The target is the HIT domain from Betaproteobacteria; the sequence shown may be one domain of a longer protein.

Target sequence: MQHHAPSPYLCPFCAIAAGAESDAVVFNDGKAIGVLGLHQKVGNEGHILVMPVGHFENLYELPSELTGHLFLVTQLLARGIKRAFGTDGITVLQNNEPAGDQDVWHAHIHVIPRFTGDQFHARQGAFMPLAERAKLATTIRAALQSAGT

Starting minibinder sequence: DIDDLSLEELLEIIEELLEEYDESDGDDEDIKEKLSKLIIKFLDKFYKKAGKFPSRQRNAGFPNIEMAYIALESGNLKEAVKLIKQLRERFFN

Backbone model:
């Protein structure tokens, strides 16, 4: 199994799993976390990362049952984002290894709000402060509760 | 003008302010606020420059950017500066 993380590795997603930036978390069942990503694109706000609580570097290292669970959570959160923001579509992607554009060595699935003509591929994300991500998280949580009651 | 400063120039100012902050035992709110703003400016500028590099170079710096921002949001400015100083080696290579 090829690992790309340096040793030691200060994993930001492990920090989130341990409680960092909890106001940006929209889902946590003790096995999987859904959180608003630190960088958000104008016009595509609501970009969530779905990740295991446990540290697994990439897709290949995930236990099979956890892999399935992460995608069920992805499905749930995609529905929530679509309800919360009235999207025209959702992009789901998961990156592995440097050639696959992985940038944090902790497996995570991107769930991204999309709109017709949104220029998603032409723009860079920008830092969104925790207080602003918390507002998005509140909106998403409300949409999840409306669907799941 | 702060927007015109290079990443190296920003880091030098940040390091000087951290020394002043440490000399105050972390009690100078004016230095704390100024230091926080400069750290955010550095992280944003680095992120924007990294987007123009091959993904390998971007990936090498991204975890430090994320952890530094988490440290900053937790009020741990010393840790945030430590993490961005590690980017100096990658940035100069």
């Amino acid at each position: 199994m090829q690992h790309h993380a340096p040793s030691p590795y200060l994993c930001p997603f492990c920090a989130i799993a341990a409680g960092a930036e909890s106001d940006a978390v929209v889902f946590n069942d003790g096995k999987a976390i859904g959180v608003l990503g630190l960088h958000q694109k104008v016009g595509n706000e609501g970009h969530i990362l779905v990740m295991p609580v446990g540290h697994f570097e990439n897709l290949y290292e995930l236990p099979s049952e956890l892999t399935g669970h992460l995608f069920l959570v992805t499905q749930l959160l995609a529905r929530g984002i679509k309800r919360a923001f009235g999207t025209d579509g959702i992009t789901v992607l998961q990156n592995n290894e440097p050639a696959g554009d992985q940038d944090v060595w902790h497996a995570h699935i991107h769930v991204i709000p999309r709109f017709t003509g949104d220029q998603f591929h032409a723009r860079q994300g920008a830092f969104m402060p925790l207080a602003e991500r918390a507002k998005l998280a509140t909106t998403i949580r409300a949409a999840l509760q409306s669907a799941g009651t | 003008d702060i927007d015109d400063l290079s990443l190296e120039e920003l880091l030098e100012i940040i390091e000087e302010l951290l020394e002043e902050y440490d000399e105050s035992d972390g009690d100078d709110e004016d230095i704390k606020e100024k230091l926080s703003k400069l750290i955010i400016k550095f992280l944003d500028k680095f992120y924007k420059k990294a987007g123009k590099f091959p993904s390998r170079q971007r990936n090498a710096g991204f975890p430090n950017i994320e952890m530094a921002y988490i440290a900053l949001e937790s009020g741990n400015l010393k840790e945030a500066v430590k993490l961005i100083k590690q980017l100096r080696e990658r940035f100069f290579n």

No binding measurements stand behind these notes: structures and outcomes alike are computed, and every effect is a prediction.

## Variant 1: Y47Q

The starting design is the first working design. In its helix 2, Tyr47 lies against the target's His39 and Gly125. The mutation Y47Q swaps this aromatic ring for a smaller, polar amide.

The variant ranks about level with the working design, which therefore stays unchanged. Gln47 keeps hold of the target's His39, now through a hydrogen bond as well as packing, but loses Gly125. Elsewhere, the binder's Glu66 gains a hydrogen bond to His39. The likely reason for the near tie is that a polar contact with His39 makes up for the lost ring.

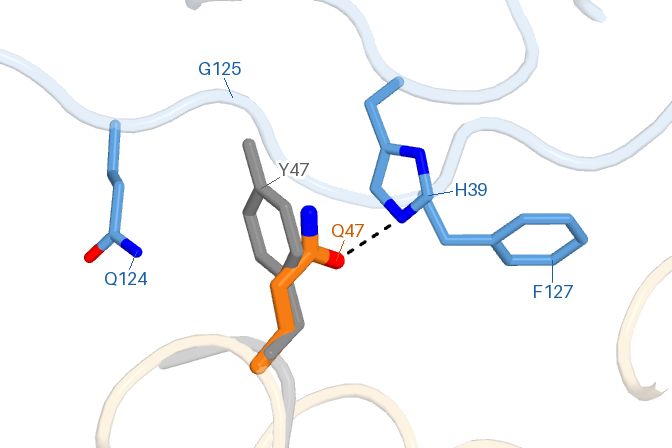
Y47Q with the old side chain in gray, the new one in orange and target residues, including His39 and Gly125, in blue. Each close-up shows one of several predicted models, with close polar atoms joined by dashes; the text counts only contacts that most of the models share.

## Variant 2: Y47N, F62D

Two mutations come together here. Y47N shortens the residue facing the target's His39 and Gly125. F62D puts an acid in place of Phe62, a helix 3 residue that packs against His39, Asp103 and Val104 of the target.

This pair ranks far worse, and the working design stands. The prediction no longer places the binder with confidence, so there are no new contacts to read. One plausible factor is charge: Asp62 would bring a negative group towards the target's own Asp103. The pairing leaves each mutation's share unknown.

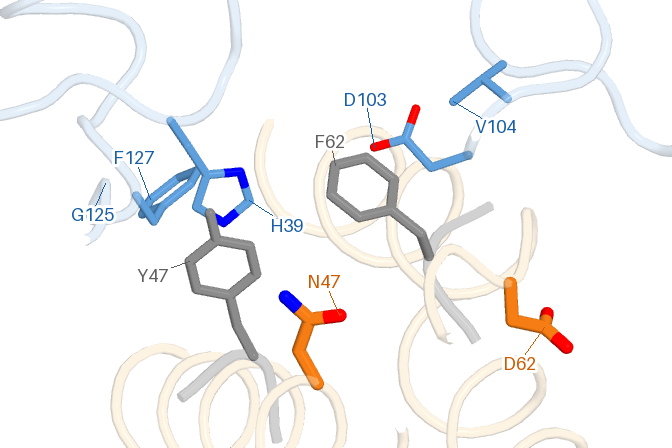
Y47N and F62D, with target residues including His39, Asp103 and Val104.

## Variant 3: E66L

Glu66 sits in the binder's helix 3, where its side chain rests on the target's Pro12 and Leu38. E66L replaces the charged chain with a greasy one of moderate size.

The mutation is predicted to boost binding, so E66L joins the working design. Leu66 keeps both neighbors and adds Phe13 of the target. Nearby, the binder's Pro63 now reaches Pro12, and Glu73 reaches Phe127. The gain probably reflects polarity: a nonpolar side chain suits a nonpolar patch better than a carboxylate does.

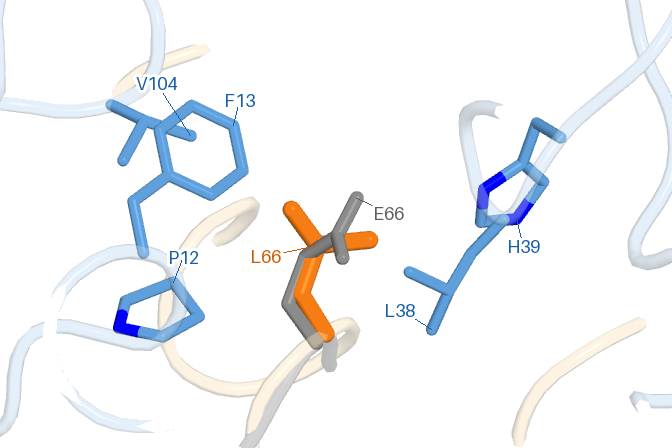
E66L, with target residues including Pro12, Phe13 and Leu38.

## Variant 4: Y69W, E79D

In the working design, Tyr69 of helix 3 packs against the target's Leu38, His39 and Phe127. Y69W enlarges that ring. E79D shortens an acid in helix 4 that only grazes the target's Leu10.

The variant ranks worse and is set aside. Trp69 still covers Leu38 and Phe127 but no longer meets His39, while Asp79 has no lasting contact with the target. Leu66 of the binder also trades Phe13 for Phe127. Trp69 may simply be too bulky for this spot, although the second mutation keeps that from being certain.

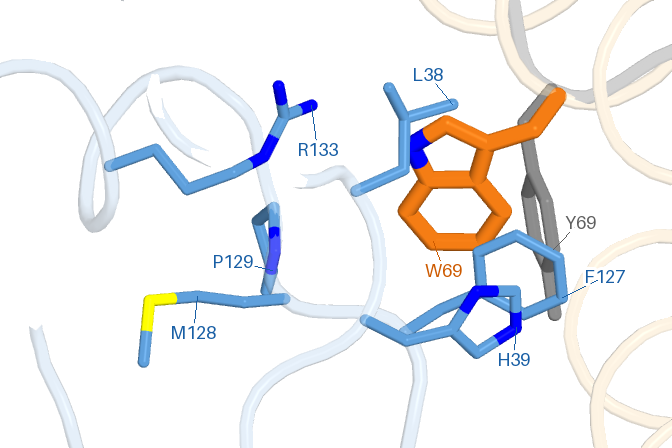
Y69W, with target residues including Leu38, His39 and Phe127.

## Variant 5: F62L, I70P

F62L trims the ring that meets the target's His39, Asp103 and Val104 down to a smaller aliphatic chain. I70P changes a helix 3 residue that packs on the target's Pro12 and Glu21.

Binding is predicted to diminish greatly, and the working design is kept. No reliable placement of the binder remains. Proline is a well-known helix breaker, so I70P could well disturb the helix that carries most of the interface. F62L may contribute too; this pair cannot say how much.

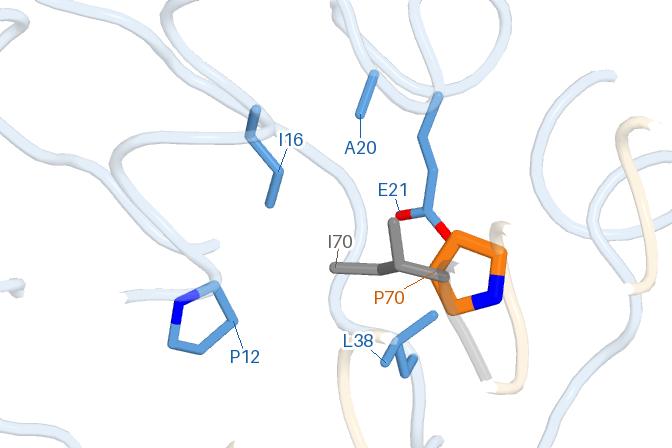
I70P, with target residues including Pro12, Glu21 and Leu38.

## Variant 6: L66N, E73Y

Leu66, now part of the working design, packs on the target's Pro12, Phe13 and Leu38; L66N makes it polar. Glu73, further along helix 3, lies against Phe127 and Leu130 and its side chain hydrogen-bonds to the backbone of Leu130. E73Y replaces that acid with a large aromatic residue.

The pair ranks far worse, so neither mutation is carried forward. Again the binder has no trustworthy position on the target. A polar amide is a poor match for the nonpolar surroundings of residue 66, which may explain part of the drop, but the loss of Glu73 is tangled up with it.

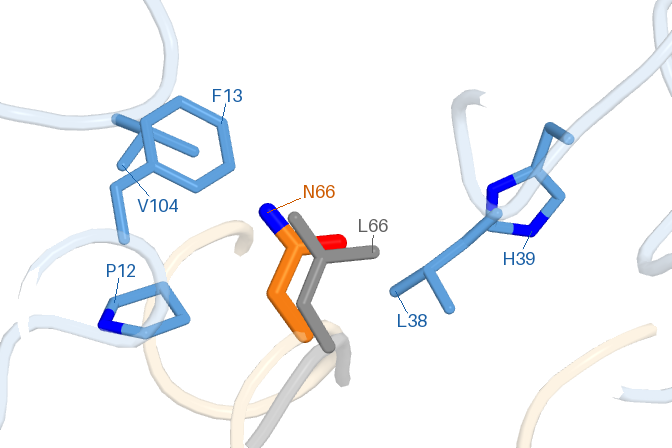
L66N, with target residues including Pro12, Phe13 and Leu38.

## Variant 7: Y47V

Tyr47 returns, this time alone. In the working design it packs on the target's His39 and Gln124, and its backbone hydrogen-bonds to Gln124. Y47V leaves a small, branched, nonpolar side chain.

The variant ranks worse, and Tyr47 stays. Val47 is left at the fringe of His39, with the Gln124 contacts gone. Valine probably offers too little: it has neither the reach of tyrosine nor the polar group that let glutamine hold His39.

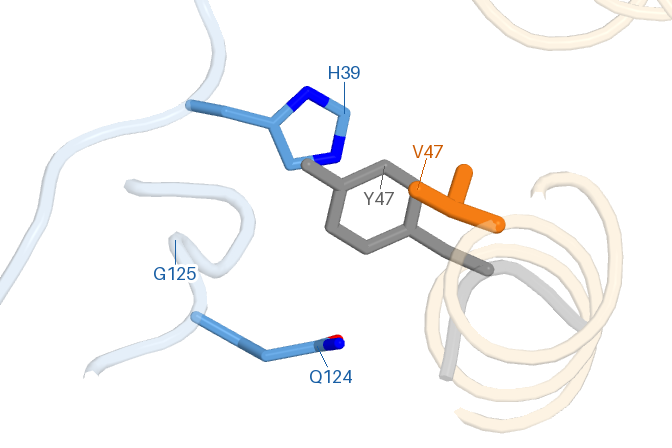
Y47V, with target residues His39, Gln124 and Gly125.

## Variant 8: F62L, M67F

F62L reappears with a new partner. Met67, in helix 3, packs on the target's Leu10 and Pro12, and M67F gives it a rigid aromatic ring.

Together the mutations are predicted to diminish binding severely; the working design does not change. The model loses any dependable pose, so the contacts cannot show which mutation matters more. A stiff ring may fit less easily than methionine's flexible chain, but this needs a test of M67F by itself.

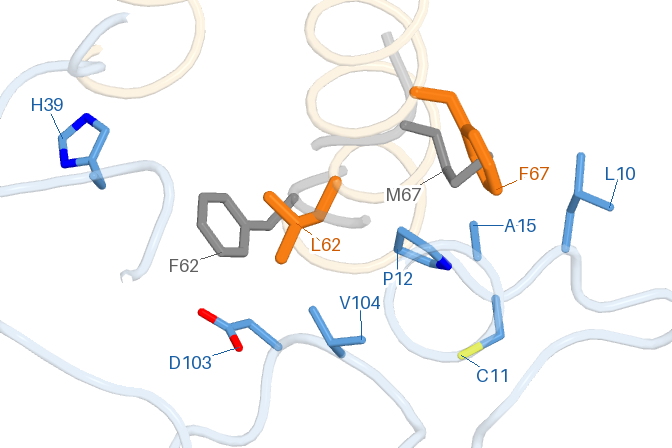
M67F and F62L, with target residues including Leu10, Pro12, Asp103 and Val104.

## Variant 9: R58I, F62W

Arg58, near the start of helix 3, lies at the edge of contact with the target's Asp101. R58I removes its positive charge. F62W widens the ring that packs on His39, Asp103 and Val104.

The variant ranks far worse and is dropped. Yet Trp62 is well placed on paper, touching the target's His39, Asp103 and Phe127 and hydrogen-bonding to Asp103, though it gives up Val104. Ile58 has no stable contact. The contacts alone do not account for so large a fall; losing a positive charge beside acidic Asp101 may be part of it.

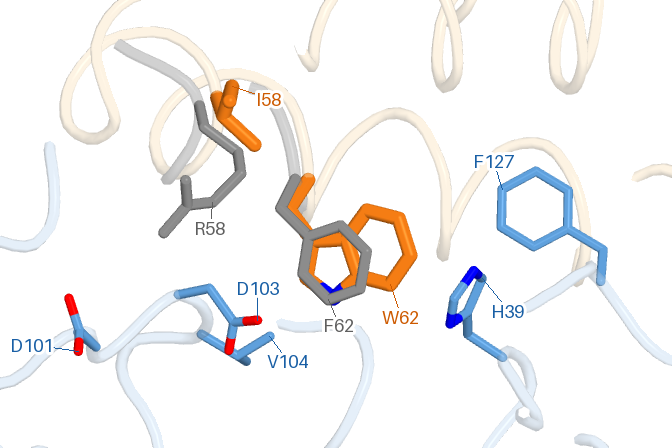
F62W and R58I, with target residues including His39, Asp101 and Asp103.

## Variant 10: I65F, M67Y

Ile65 of helix 3 brushes the target's His39, and I65F enlarges it. M67Y puts a phenol ring where methionine meets the target's Leu10 and Pro12.

This variant ranks worse, leaving the working design as it was. Both new residues do find partners: Phe65 packs on His39, and Tyr67 covers Leu10, Cys11, Pro12 and Ala15. In exchange, the binder's Phe62 loses His39, Pro63 loses Pro12 and Leu66 loses Phe13. The added bulk may be crowding out neighboring contacts, and with two enlarged residues the blame cannot be divided.

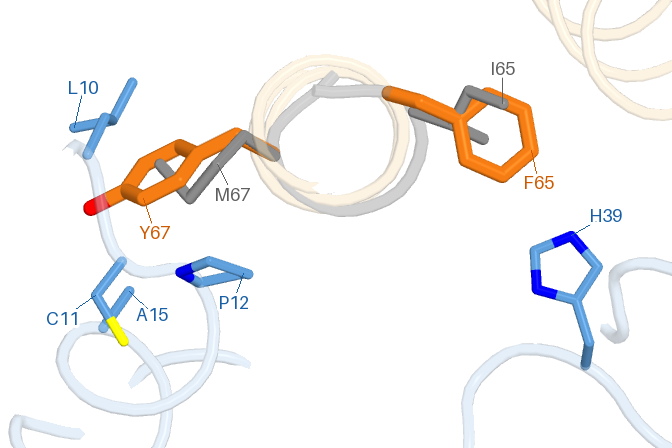
M67Y and I65F, with target residues including Leu10, Cys11, Pro12 and His39.

## Variant 11: E73V

E73V isolates position 73. Glu73 packs on the target's Phe127 and Leu130, and its side chain hydrogen-bonds to Leu130's backbone. Valine is shorter and cannot make that bond.

On its own, the mutation ranks far worse, and Glu73 is retained. The binder's position is no longer predicted with confidence. The loss of a charged, hydrogen-bonding side chain is the likeliest reason, and it also fits the poor result when tyrosine stood here.

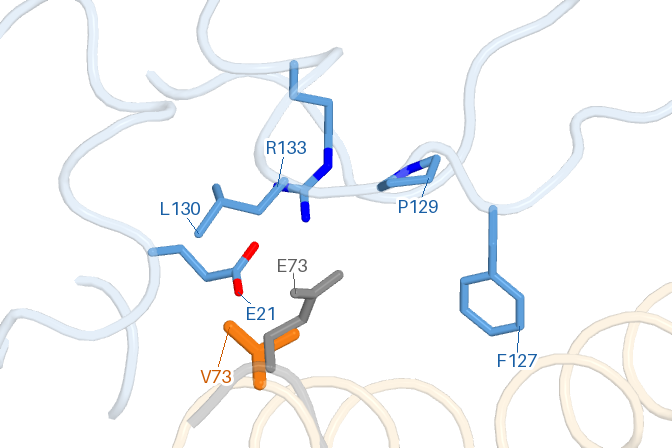
E73V, with target residues including Phe127, Leu130 and Arg133.

## Variant 12: M67F

Here M67F stands alone, with Phe62 intact. The methionine it replaces packs on the target's Leu10 and Pro12.

Predicted binding drops sharply, and Met67 stays in the working design. There is no dependable pose, so this one mutation is enough to upset the prediction, whatever F62L added earlier. The rigid ring probably suits this site less well than methionine's flexible chain. Why Tyr67 kept a readable pose, in other company, is not explained by the contacts.

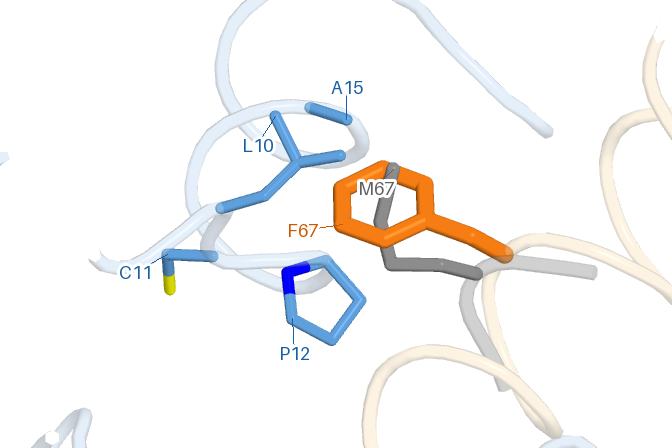
M67F, with target residues Leu10, Cys11, Pro12 and Ala15.

## Variant 13: K48N

Lys48 in helix 2 reaches only the margin of the target's Gln124. K48N exchanges its long, positively charged chain for a short amide.

The variant ranks worse and is not adopted. Asn48 does gain a side-chain hydrogen bond to the backbone of the target's Gly125, and the binder's Leu43 and Asp44 pick up contacts with Phe127 and Ala126. Meanwhile Tyr47 loses Gln124, and both Phe62 and Tyr69 lose His39. With gains and losses mixed, the contacts do not clearly explain the ranking.

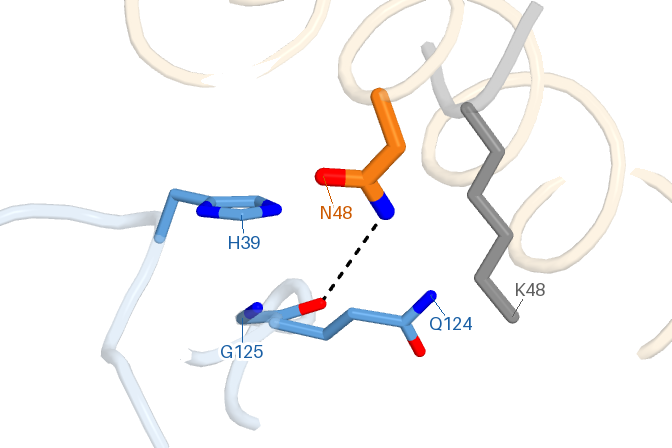
K48N, with target residues His39, Gln124 and Gly125.

## Variant 14: L66F, M67V

L66F puts a ring where leucine packs on the target's Pro12, Phe13 and Leu38. M67V shortens and branches the neighbor that meets Leu10 and Pro12.

The pair ranks far worse, so the working design holds. The binder shifts on the target. Phe66 touches Pro12, Leu38, Val104 and Phe127 but leaves Phe13, while Val67 keeps both of methionine's partners. The binder's Phe62 loses His39 and Val104. The larger residue at 66 may be displacing Phe62, though M67V could also play a part.

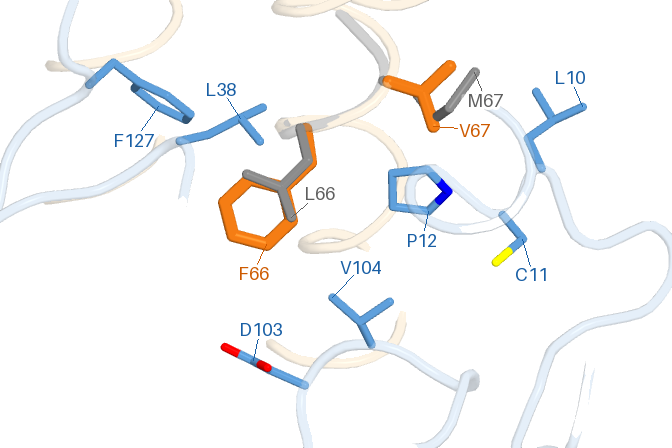
L66F and M67V, with target residues including Leu10, Pro12, Leu38 and Val104.

## Variant 15: S55G, Y69M

Ser55, at the start of helix 3, skims the target's Pro98 and Asp101; S55G removes its side chain. Y69M replaces the ring on Leu38, His39 and Phe127 with a flexible, nonpolar chain.

The variant ranks better, and both mutations enter the working design. Met69 keeps Leu38 and Phe127 without His39, and Gly55 touches nothing lasting. The pose also moves: the binder's Asp44 now packs on Ala126, and its side chain hydrogen-bonds to the backbone of Phe127, while Asn59 loses Gln102 and Asp103. Methionine's slim, nonpolar chain may suit Leu38 and Phe127, but the pair shares the credit.

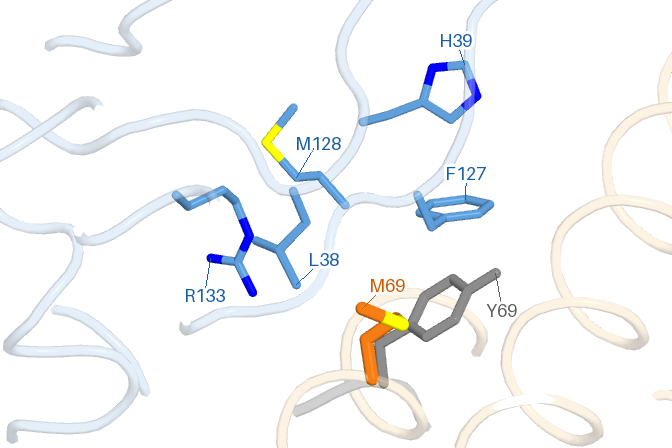
Y69M, with target residues including Leu38, His39 and Phe127.

## Variant 16: D1S, G51N

Neither site has a steady contact with the target. D1S removes a negative charge from the binder's first residue, in a loop, and G51N replaces a glycine within helix 2.

Predicted binding is boosted again, and both mutations are carried forward. The new residues still touch nothing on the target, but the binder's Arg58 now packs on Pro98 and forms a salt bridge with Asp101. No direct contact explains the gain. An indirect effect is possible, since glycine tends to loosen helices and asparagine does so less.

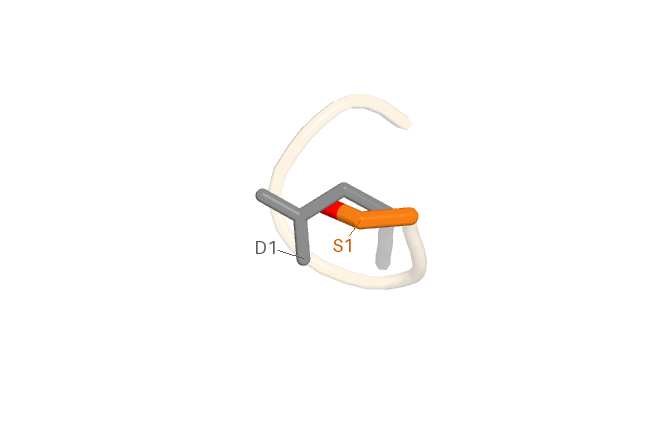
D1S, with no target residue close enough to be drawn.

## Variant 17: D44S, N59G

In the working design, Asp44 of helix 2 packs on the target's Ala126, and its side chain hydrogen-bonds to the backbone of Phe127. D44S makes it smaller and uncharged. N59G strips the side chain from a helix 3 residue that lightly touches His4, Pro6 and Trp105.

The variant ranks far worse, and the working design is retained. Ser44 only skirts Phe127, whereas Gly59 gains a hydrogen bond from its backbone to Trp105. The binder's Ile40 and Glu73 both lose Pro129. Losing Asp44's hydrogen bond is a plausible cause, but N59G cannot be ruled out.

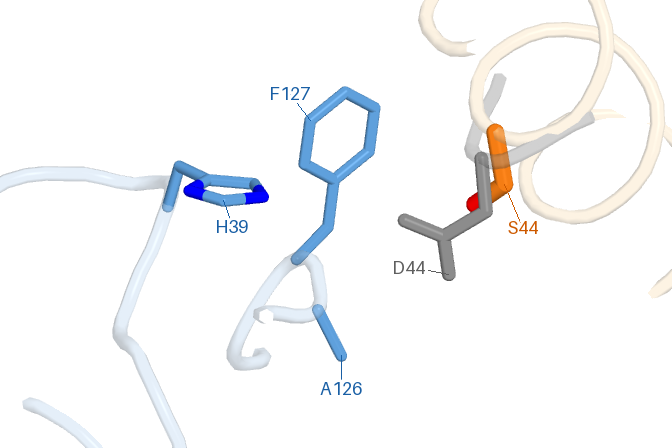
D44S, with target residues His39, Ala126 and Phe127.

## Variant 18: Y47H, P63L

Tyr47 now packs on the target's His39 and Phe127, and Y47H gives it a smaller, more polar ring. Pro63 of helix 3 packs on the target's Tyr9; P63L makes it a flexible aliphatic residue.

The pair ranks far worse, and neither mutation is kept. With no confident placement, the new contacts are unknown. Histidine covers less nonpolar surface than tyrosine, which may matter beside Phe127, but the loss of Pro63 could matter as much.

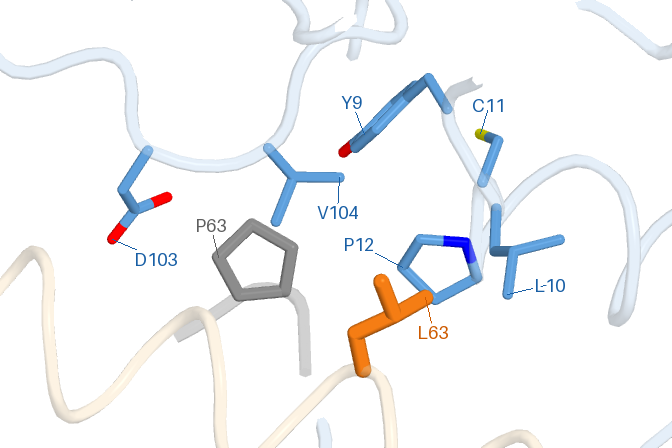
P63L, with target residues including Tyr9, Leu10 and Pro12.

## The resulting design

The best design overall is the working design left by variant 16. It carries D1S, S55G, G51N, E66L and Y69M, and is predicted to rank far better than the starting design.

Final minibinder sequence: SIDDLSLEELLEIIEELLEEYDESDGDDEDIKEKLSKLIIKFLDKFYKKANKFPGRQRNAGFPNILMAMIALESGNLKEAVKLIKQLRERFFN

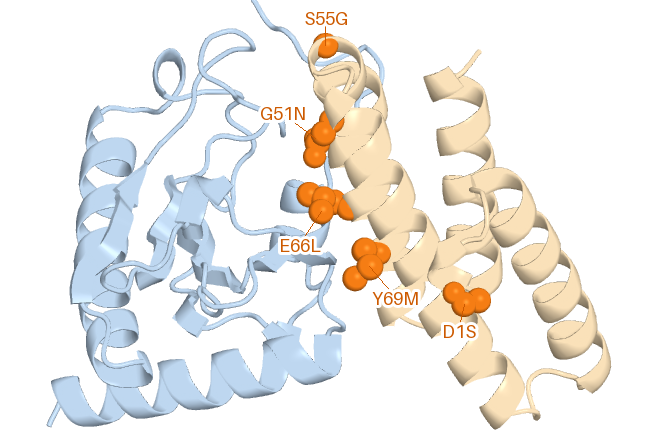
The whole final complex, with the target in pale blue, the binder in pale orange and the side chains that differ from the start as orange spheres.

## What this target wants from a binder

The predictions favor a helix 3 that presents a mostly nonpolar face. Position 66 wants a medium-sized nonpolar side chain against the target's Pro12, Phe13 and Leu38: leucine improves on glutamate, while asparagine and phenylalanine fare badly in paired variants. Position 67 favors methionine beside Leu10 and Pro12. Phenylalanine alone is strongly disfavored there, and tyrosine and valine do no better in company. At 69, methionine over Leu38 and Phe127 looks preferable to tryptophan, though both came with partners.

Phe62 is best left alone, since every variant that changes it ranks far worse, but always alongside another mutation. The same caution applies to keeping Pro63 on Tyr9 and Ile70 on Pro12 and Glu21.

Charged and polar groups matter at the edges. Glu73 is the clearest case, holding the backbone of Leu130; valine alone is heavily penalized. Asp44 probably helps through the backbone of Phe127, and Arg58 suits the acidic Asp101. Near His39, position 47 accepts tyrosine or glutamine about equally in the starting design, but valine is too little.

The predictions advise against polar residues in the Pro12 and Leu38 patch, extra bulk at 66 and 67, and proline within helix 3 at position 70. They also show that contact counting has limits: some variants gain contacts and still rank worse, while D1S and G51N together help without touching the target.